# A minibinder against a Bacillota nucleotidyltransferase substrate binding protein-like protein

The surface this binder covers is made of helices and an adjoining loop, with hydrophobic side chains running between polar and charged ones. It belongs to a nucleotidyltransferase substrate binding protein-like protein from Bacillota, possibly just one domain of it. Nothing here has been measured: all structures and effects on binding are computed.

Target sequence: MVDEGLVRQKLALLAEYLQDLREVEGVTTEEFVCDKRLRRYIERTLQVAVEACVDIASHWIADQGWREPASYRDIFVVLAENGVLSTEQAGVYQKMAQFRNILVHDYAKIEPEILLGILRRNLSDLEEFLKRIASLLHGGNWQ

Starting binder, 90 residues: MSPADEARRAIRRRLAEEYAERKEELAARIRAAIASGASDEEIDELKRELASALGNMYAKNNFFYPPADGEVDDEEDRLYDEMMAILDLR

Structure prediction before any mutation:
């Protein structure tokens, strides 16, 4: 039996992070370029949102007793193999997780327009993950 | 293959070539700096250049010009893994 409470806790954190990102999505490019604190806030919030997705995926795999992922990249492949995600979705989340790993190195300076573009283009991908996992919890089929 | 798919793949190839060239250039500089006993600050600046260049190219290639359904890019995965390994050098 999956620890449903733990997954729900991680989903609530993910939902909070996504709401925070939605509240700042409307900033202009000029505001974004000129406001270093806002950029760091968005970078950090995106990092923890992707991390929540990885945490949920890892817990789900362990609780279901599915095959152990061979690598960080393989986590979402295991979810796809077991019908949680499509192969296409798994690919998207793999790339987000790998990008998050670049961001956690204090070295990377991501161009403001690229970061803003990700915020505007890809927030819906994270919301889709939230929606998919929440749907599976309400369906009650964790066997 | 549609003309739009062909154009997207051409952009992806150009980005991958720039990625590989930039990675090789900066990797060589990082290794040389380590071998010559450069300061931590000098090595960190080179690593910042590498992570920044490849992070921006990675984001373009995967979020602005994503592969079409069913396409595989094993070379990008290899380049990513090599970059992360270089960032761990001391």
């Amino acid at each position: 039996m999956v620890d449903e409470g733990l997954v729900r806790q991680k989903l609530a954190l993910l939902a909070e992070y996504l709401q925070d990102l939605r509240e700042v999505e409307g900033v202009t490019t000029e505001e974004f370029v000129c406001d270093k604190r806002l950029r760091r806030y968005i970078e950090r919030t995106l990092q923890v949102a992707v991390e929540a997705c990885v945490d949920i995926a890892s817990h789900w795999i362990a609780d279901q007793g599915w095959r152990e992922p061979a690598s960080y990249r393989d986590i979402f492949v295991v979810l796809a193999e077991n019908g949680v995600l499509s192969t296409e979705q798994a690919g998207v989340y793999q790339k987000m997780a790998q990008f998050r790993n670049i961001l956690v190195h204090d070295y990377a300076k991501i161009e403001p327009e690229i970061l803003l573009g990700i915020l505007r283009r890809n927030l819906s991908d994270l919301e889709e993950f939230l929606k998919r996992i929440a749907s599976l919890l309400h369906g009650g089929n964790w066997q | 293959m549609s003309p739009a798919d062909e154009a997207r793949r051409a952009i992806r190839r150009r980005l991958a070539e720039e990625y590989a060239e930039r990675k090789e250039e900066l990797a060589a500089r990082i290794r040389a700096a380590i071998a010559s006993g450069a300061s931590d600050e000098e090595i960190d600046e080179l690593k910042r250049e590498l992570a920044s260049a490849l992070g921006n190219m990675y984001a373009k290639n995967n979020f602005f010009y994503p592969p079409a359904d069913g396409e595989v890019d094993d070379e990008e995965d290899r380049l990513y893994d090599e970059m992360m390994a270089i960032l761990d050098l001391r």

The binder lays its second helix across target F99, I102 and I114 and along the loop from H105 to E111. Its third helix lies beside target R73, Q98 and N101. Each mutant is built on and compared with the baseline, the best design up to that point.

## 1. Y58M

The Y58M mutant is predicted to associate with the target far less readily than the baseline. Binder Y58, on helix 2, rests against target K95, Q98, F99 and I102 and hydrogen bonds to Q98. Methionine is hydrophobic but has neither ring nor hydroxyl. The mutant cannot be placed reliably on the target, so its contacts are unknown.

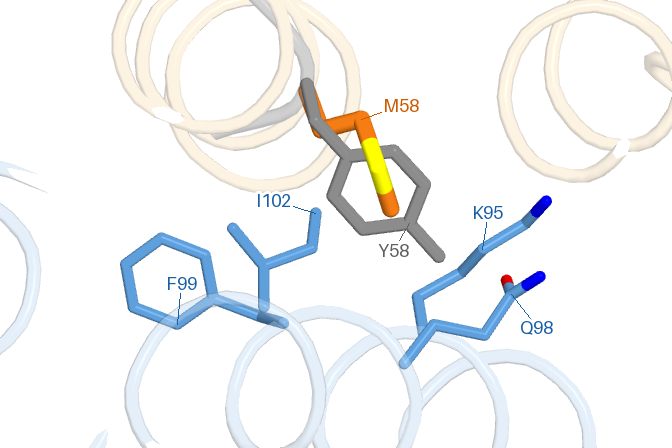
Y58M near target K95, Q98, F99 and I102, with the old side chain gray, the new one orange and target residues blue. Only one of the repeated predictions is pictured each time, with dashes for its possible hydrogen bonds; the discussion ignores those that don't recur across predictions.

## 2. Y58N

With Y58N, the binder's predicted hold loosens sharply. Again there is no trustworthy bound arrangement to inspect. Asparagine can form hydrogen bonds, but it is short and polar, and probably cannot cover target F99 and I102 as tyrosine does.

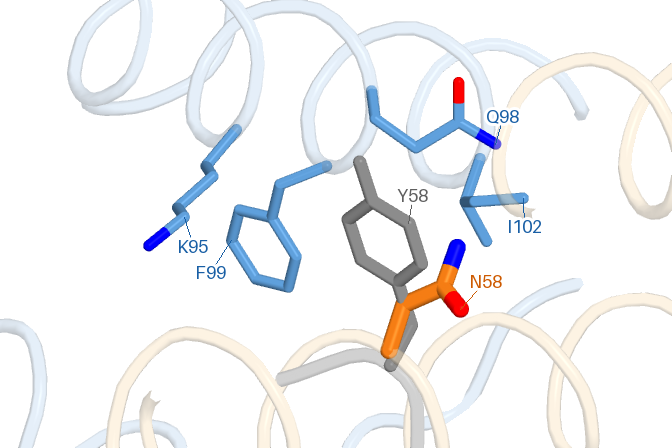
Y58N with target K95, Q98, F99 and I102.

## 3. A51F

The binder bearing A51F is expected to engage the target far less tightly. A51, on helix 2, sits against target Y107 and A108, and phenylalanine reaches further, to I102 and H105. Elsewhere, binder Y58 and Y80 lose their hydrogen bonds to target Q98, and binder D77 its salt bridge to K95. The ring seems too bulky for this spot and may unseat the binder.

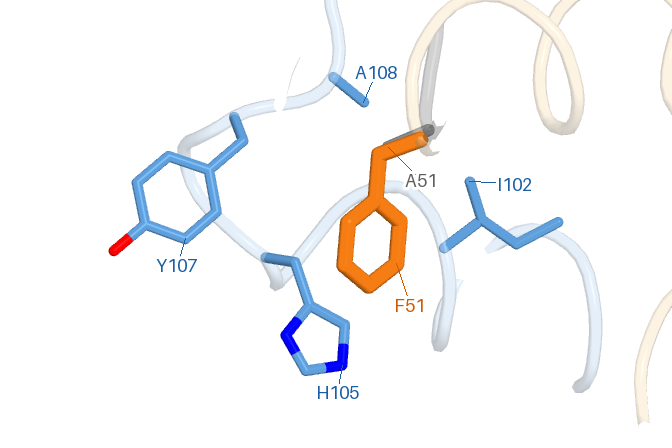
A51F with target I102, H105, Y107 and A108.

## 4. K60L

The K60L mutant is predicted to associate more readily than the baseline. Both side chains lie against target I114 from helix 2, so the partner is unchanged. Leucine presumably suits it better, offering a branched hydrocarbon surface without bringing a charge near the isoleucine. K60L joins the baseline.

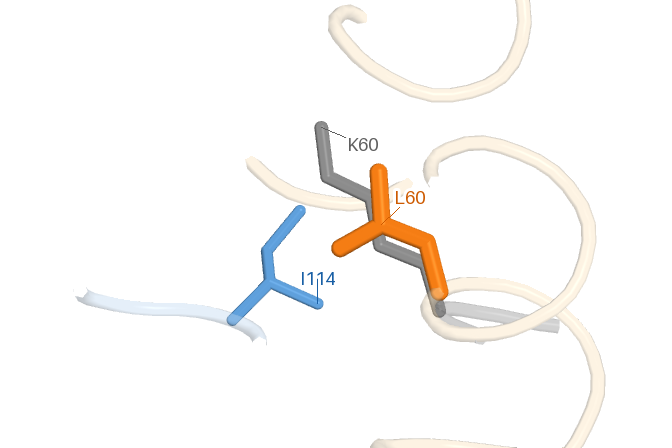
K60L beside target I114.

## 5. R48E

With R48E, the modelled hold is essentially unchanged. In the current baseline, R48 on helix 2 touches target D106 and Y107. Glutamate keeps Y107, leaves D106 and forms a salt bridge with target K109. Such ion pairs often gain little, since both charges already interact well with water. R48 stays.

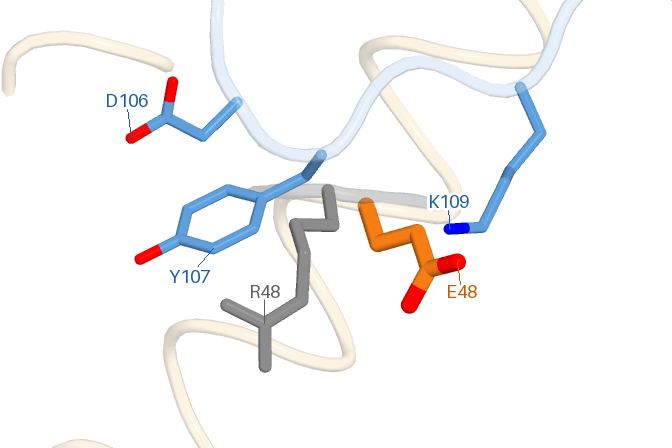
R48E with target D106, Y107 and K109.

## 6. Y58Q

The binder bearing Y58Q is predicted to engage less tightly than the baseline. Glutamine preserves the hydrogen bond to target Q98 but gives up K95, F99 and I102. On helix 3, E76 switches its salt bridge from target K95 to R73, D81 loses R73, and Y80 loses its hydrogen bond to the Q98 backbone. A hydrogen bond from position 58 apparently cannot replace the ring's broad coverage.

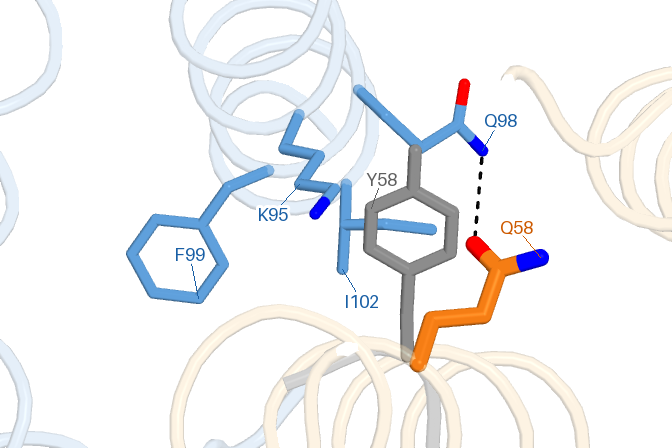
Y58Q with target K95, Q98, F99 and I102.

## 7. L54R

The L54R mutant is computed to associate far less readily. L54, on helix 2, leans on target I102, whereas arginine pairs with target D106 instead. Binder Y19 picks up target E111, but the hydrogen bonds from Y58 and Y80 to target Q98 disappear, as does the bridge from binder E76 to K95. Accommodating a long, charged side chain here probably disturbs the neighboring interface.

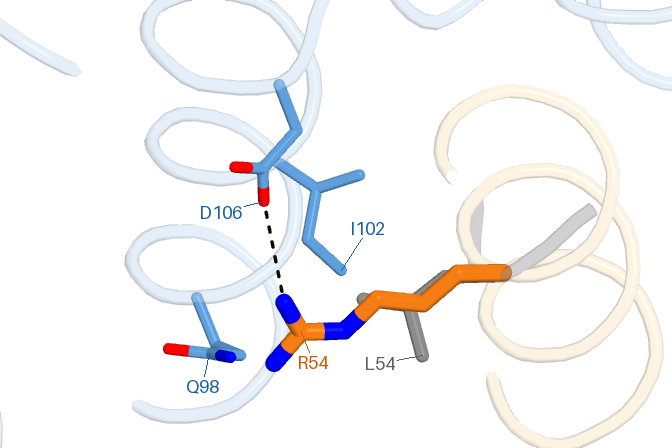
L54R with target Q98, I102 and D106.

## 8. Y58M with L60 present

With Y58M, now on the K60L background, the predicted hold loosens greatly. This time the contacts can be read: methionine touches target Q98 and I102, but misses K95 and F99 and lacks the hydrogen bond. Binder E76 comes against Q98, while Y80 loses that residue and D81 loses target R73. A flexible hydrophobic chain looks like a poor substitute for a flat ring.

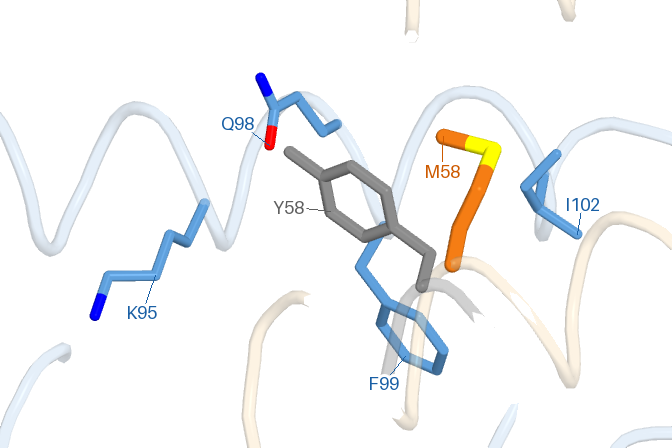
Y58M with target K95, Q98, F99 and I102.

## 9. R48N

The binder bearing R48N is expected to engage about as tightly as the baseline. Where arginine rests against target D106 and Y107, asparagine only grazes the loop from H105 to A108. Positive, negative and neutral side chains have fared alike, suggesting that position 48 contributes little. The mutation is not kept.

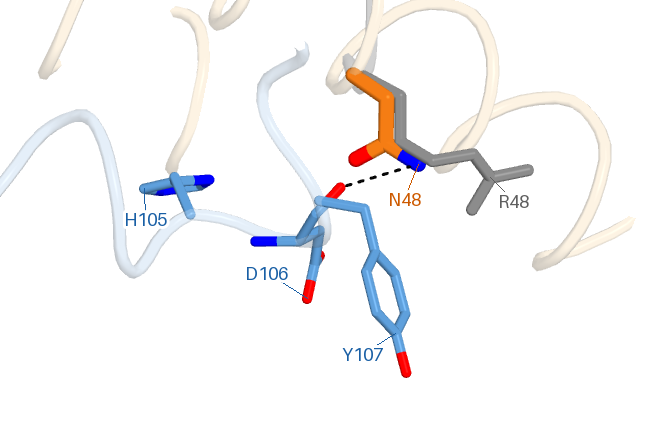
R48N with target H105, D106 and Y107.

## 10. L54S

The L54S mutant is predicted to associate about as readily as the baseline. Serine retains only a trace of leucine's contact with target I102, so that contact seems dispensable. The trouble with arginine was therefore more likely its added length or charge than the loss of leucine. L54 remains.

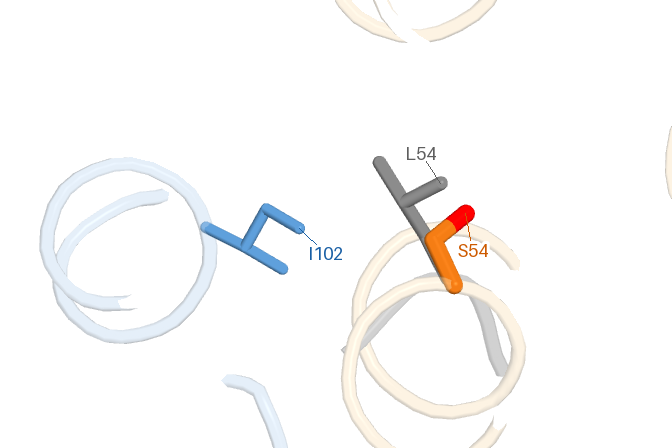
L54S beside target I102.

## 11. K23L

With K23L, the predicted hold tightens. Position 23 is on helix 1, and neither side chain makes lasting contact with the target. The salt bridge from binder E76 to target K95 even drops out, so the contacts do not explain the gain. Leucine might stabilize the binder's own fold, though that is conjecture. K23L is carried forward.

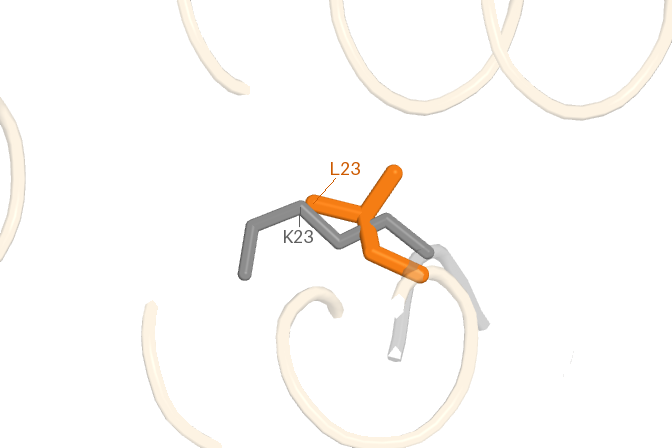
K23L, with no target residue near enough to be drawn.

## 12. G55V/Y80V/M84I

The binder bearing G55V/Y80V/M84I is computed to engage about as tightly as the baseline. On helix 2, valine turns the glancing contacts of G55 into packing against target F99, I102, A108 and I110. On helix 3, V80 still meets target Q98 and I102 but lacks the backbone hydrogen bond, and I84 keeps N101 while losing I102.

Binder D81 gains a hydrogen bond to target Q98, and binder E71 a backbone one to K95. Meanwhile Y58 loses its bond to Q98, A59 leaves F99, and D77 loses its bridge to K95. Gains and losses may cancel, but the mutations cannot be judged separately, and none is kept.

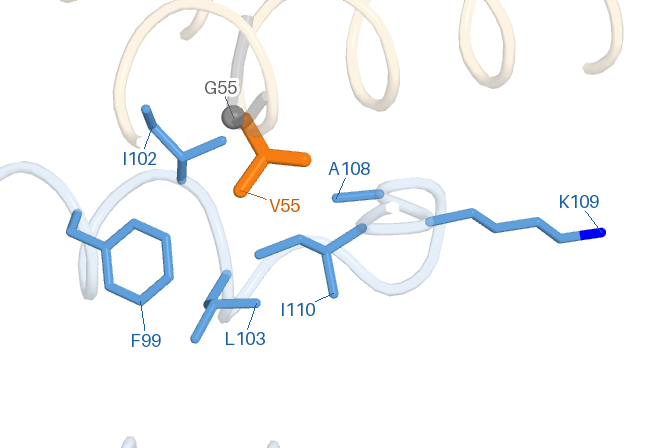
G55V with target F99, I102, L103, A108, K109 and I110.

## 13. Y58F/F63L/M84I

The Y58F/F63L/M84I mutant is predicted to associate less readily. F58 keeps tyrosine's packing but cannot hydrogen bond to target Q98. L63, on helix 2, retains target K95, M96, F99 and I118 but falls short of N122. I84 now holds target I102 and loses N101. Each mutation gives something up, and the blame cannot be assigned to any one.

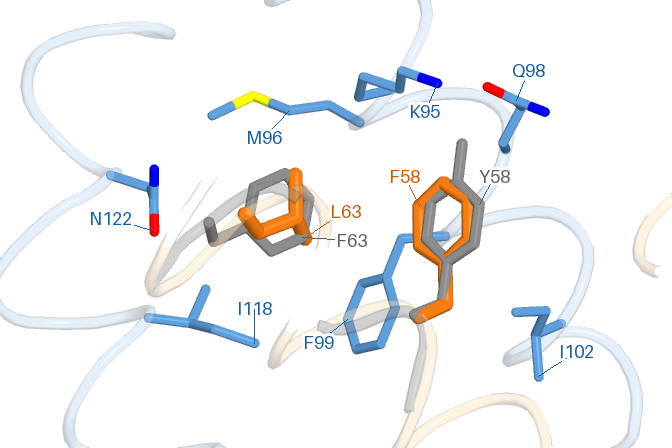
F63L and Y58F with target K95, M96, Q98, F99, I102, I118 and N122.

## 14. Y80F

With Y80F, the modelled hold loosens. The ring still lies against target Q98 and I102, but without its hydroxyl it cannot hydrogen bond to the Q98 backbone. That bond probably helps in this setting. It is not indispensable, since Y80V was tolerated alongside G55V/M84I, where new contacts may have compensated.

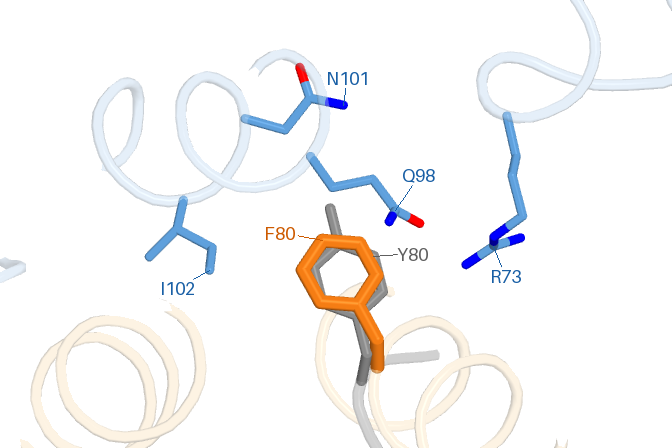
Y80F with target R73, Q98, N101 and I102.

## 15. N61Q/E76D/D77N

The binder bearing N61Q/E76D/D77N is predicted to engage more tightly than the baseline. Position 61, on helix 2, has no persistent target contact before or after. On helix 3, E76 only brushes target K95, and the shorter aspartate stays clear. N77 gives up aspartate's salt bridge to K95 and rests against target R73, while P67 in the binder's loop settles onto K95.

Packing may serve this lysine as well as charge pairing does, but the responsible mutation is unknown. All three enter the baseline.

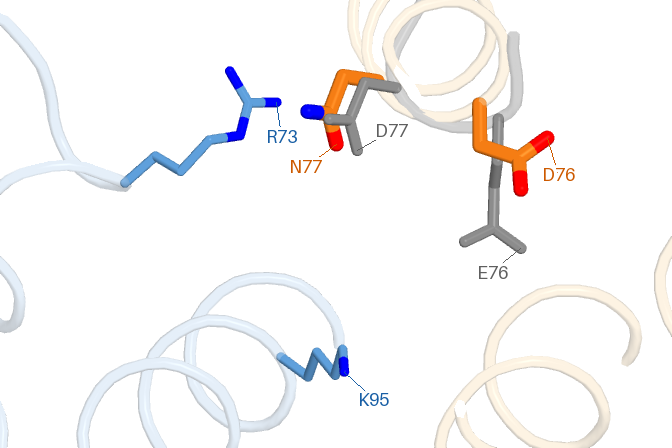
D77N and E76D with target R73 and K95.

## 16. A51P

The A51P mutant is expected to associate far less readily. Proline keeps alanine's contact with target A108 and adds H105, and binder Y19 and S52 gain hydrogen bonds to target E111 and the Y107 backbone. However, binder P67, D69 and M84 come away from target K95, E88 and I102, respectively. Proline lacks the amide hydrogen that a helix needs and probably distorts helix 2. Together with A51F, this suggests the site wants a small, helix-friendly residue.

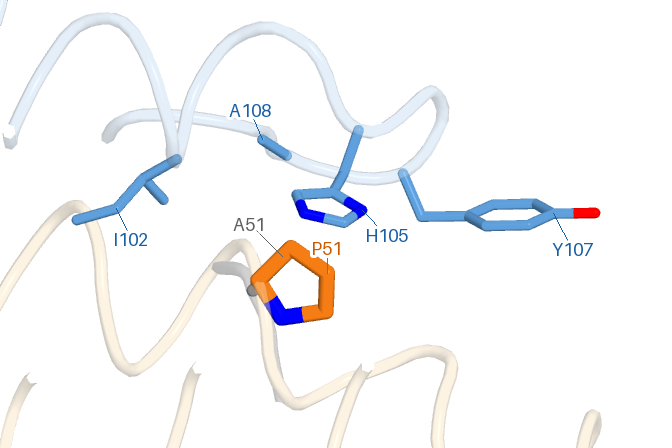
A51P with target I102, H105, Y107 and A108.

## 17. L54W/L60A/L87V

With L54W/L60A/L87V, the predicted hold loosens. Tryptophan meets target I102 just as leucine does, A60 scarcely reaches target I114, and V87 on helix 3 slips away from target H105. Binder F64 gains target I118 and D76 pairs with K95, but F63, P67 and M84 lose N122, K95 and I102, respectively. Thinner packing at 60 would fit the earlier benefit of leucine there, although any of the mutations could be responsible.

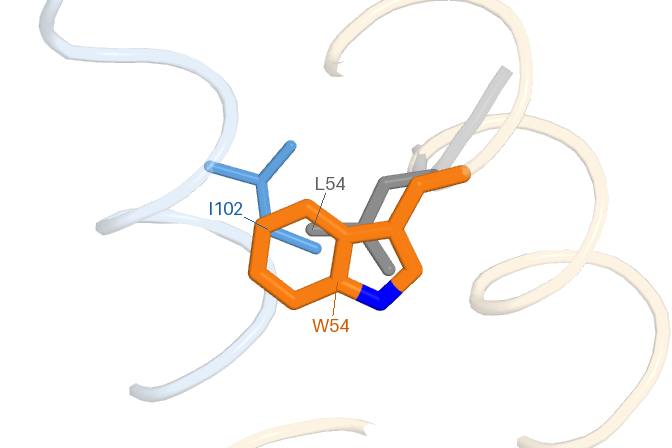
L54W beside target I102.

## What this target wants

The best design overall carries K23L/K60L/N61Q/E76D/D77N. It is predicted to bind far better than the start, with a confidently modelled interface.

Final binder: MSPADEARRAIRRRLAEEYAERLEELAARIRAAIASGASDEEIDELKRELASALGNMYALQNFFYPPADGEVDDEDNRLYDEMMAILDLR

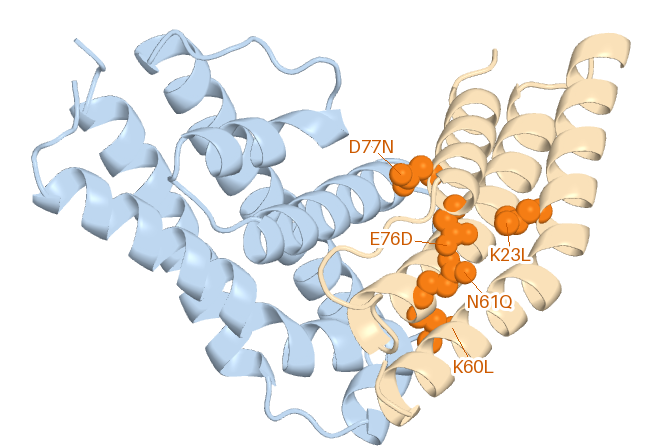
The final complex, with the target pale blue, the binder pale orange and the side chains that differ from the start as orange spheres.

The predictions favor broad packing from binder helix 2. Position 58 does best as tyrosine, spanning target K95, Q98, F99 and I102. Its ring probably matters most, as its hydrogen bond to Q98 is absent from the final model. Position 60 prefers leucine to lysine against target I114, and position 51 does best as alanine beside A108. On helix 3, tyrosine is favored at 80, where it bonds to the target's Q98 backbone.

Binder F63 and F64 cover the target from M96 and F99 across to I114, I118 and R121, while S52 and N56 hydrogen bond to the backbone of its loop. These contacts persist, but none of these residues is mutated alone. Positions 48 and 54 tolerate smaller polar residues, and leucine at 23 helps without contacting the target.

The predictions argue against bulk or proline at 51, arginine at 54, non-aromatic replacements at 58 and removing only the hydroxyl at 80. They give little reason to chase salt bridges: those formed with target K109 and D106 bring no net gain, and those with K95 are lost as the design improves.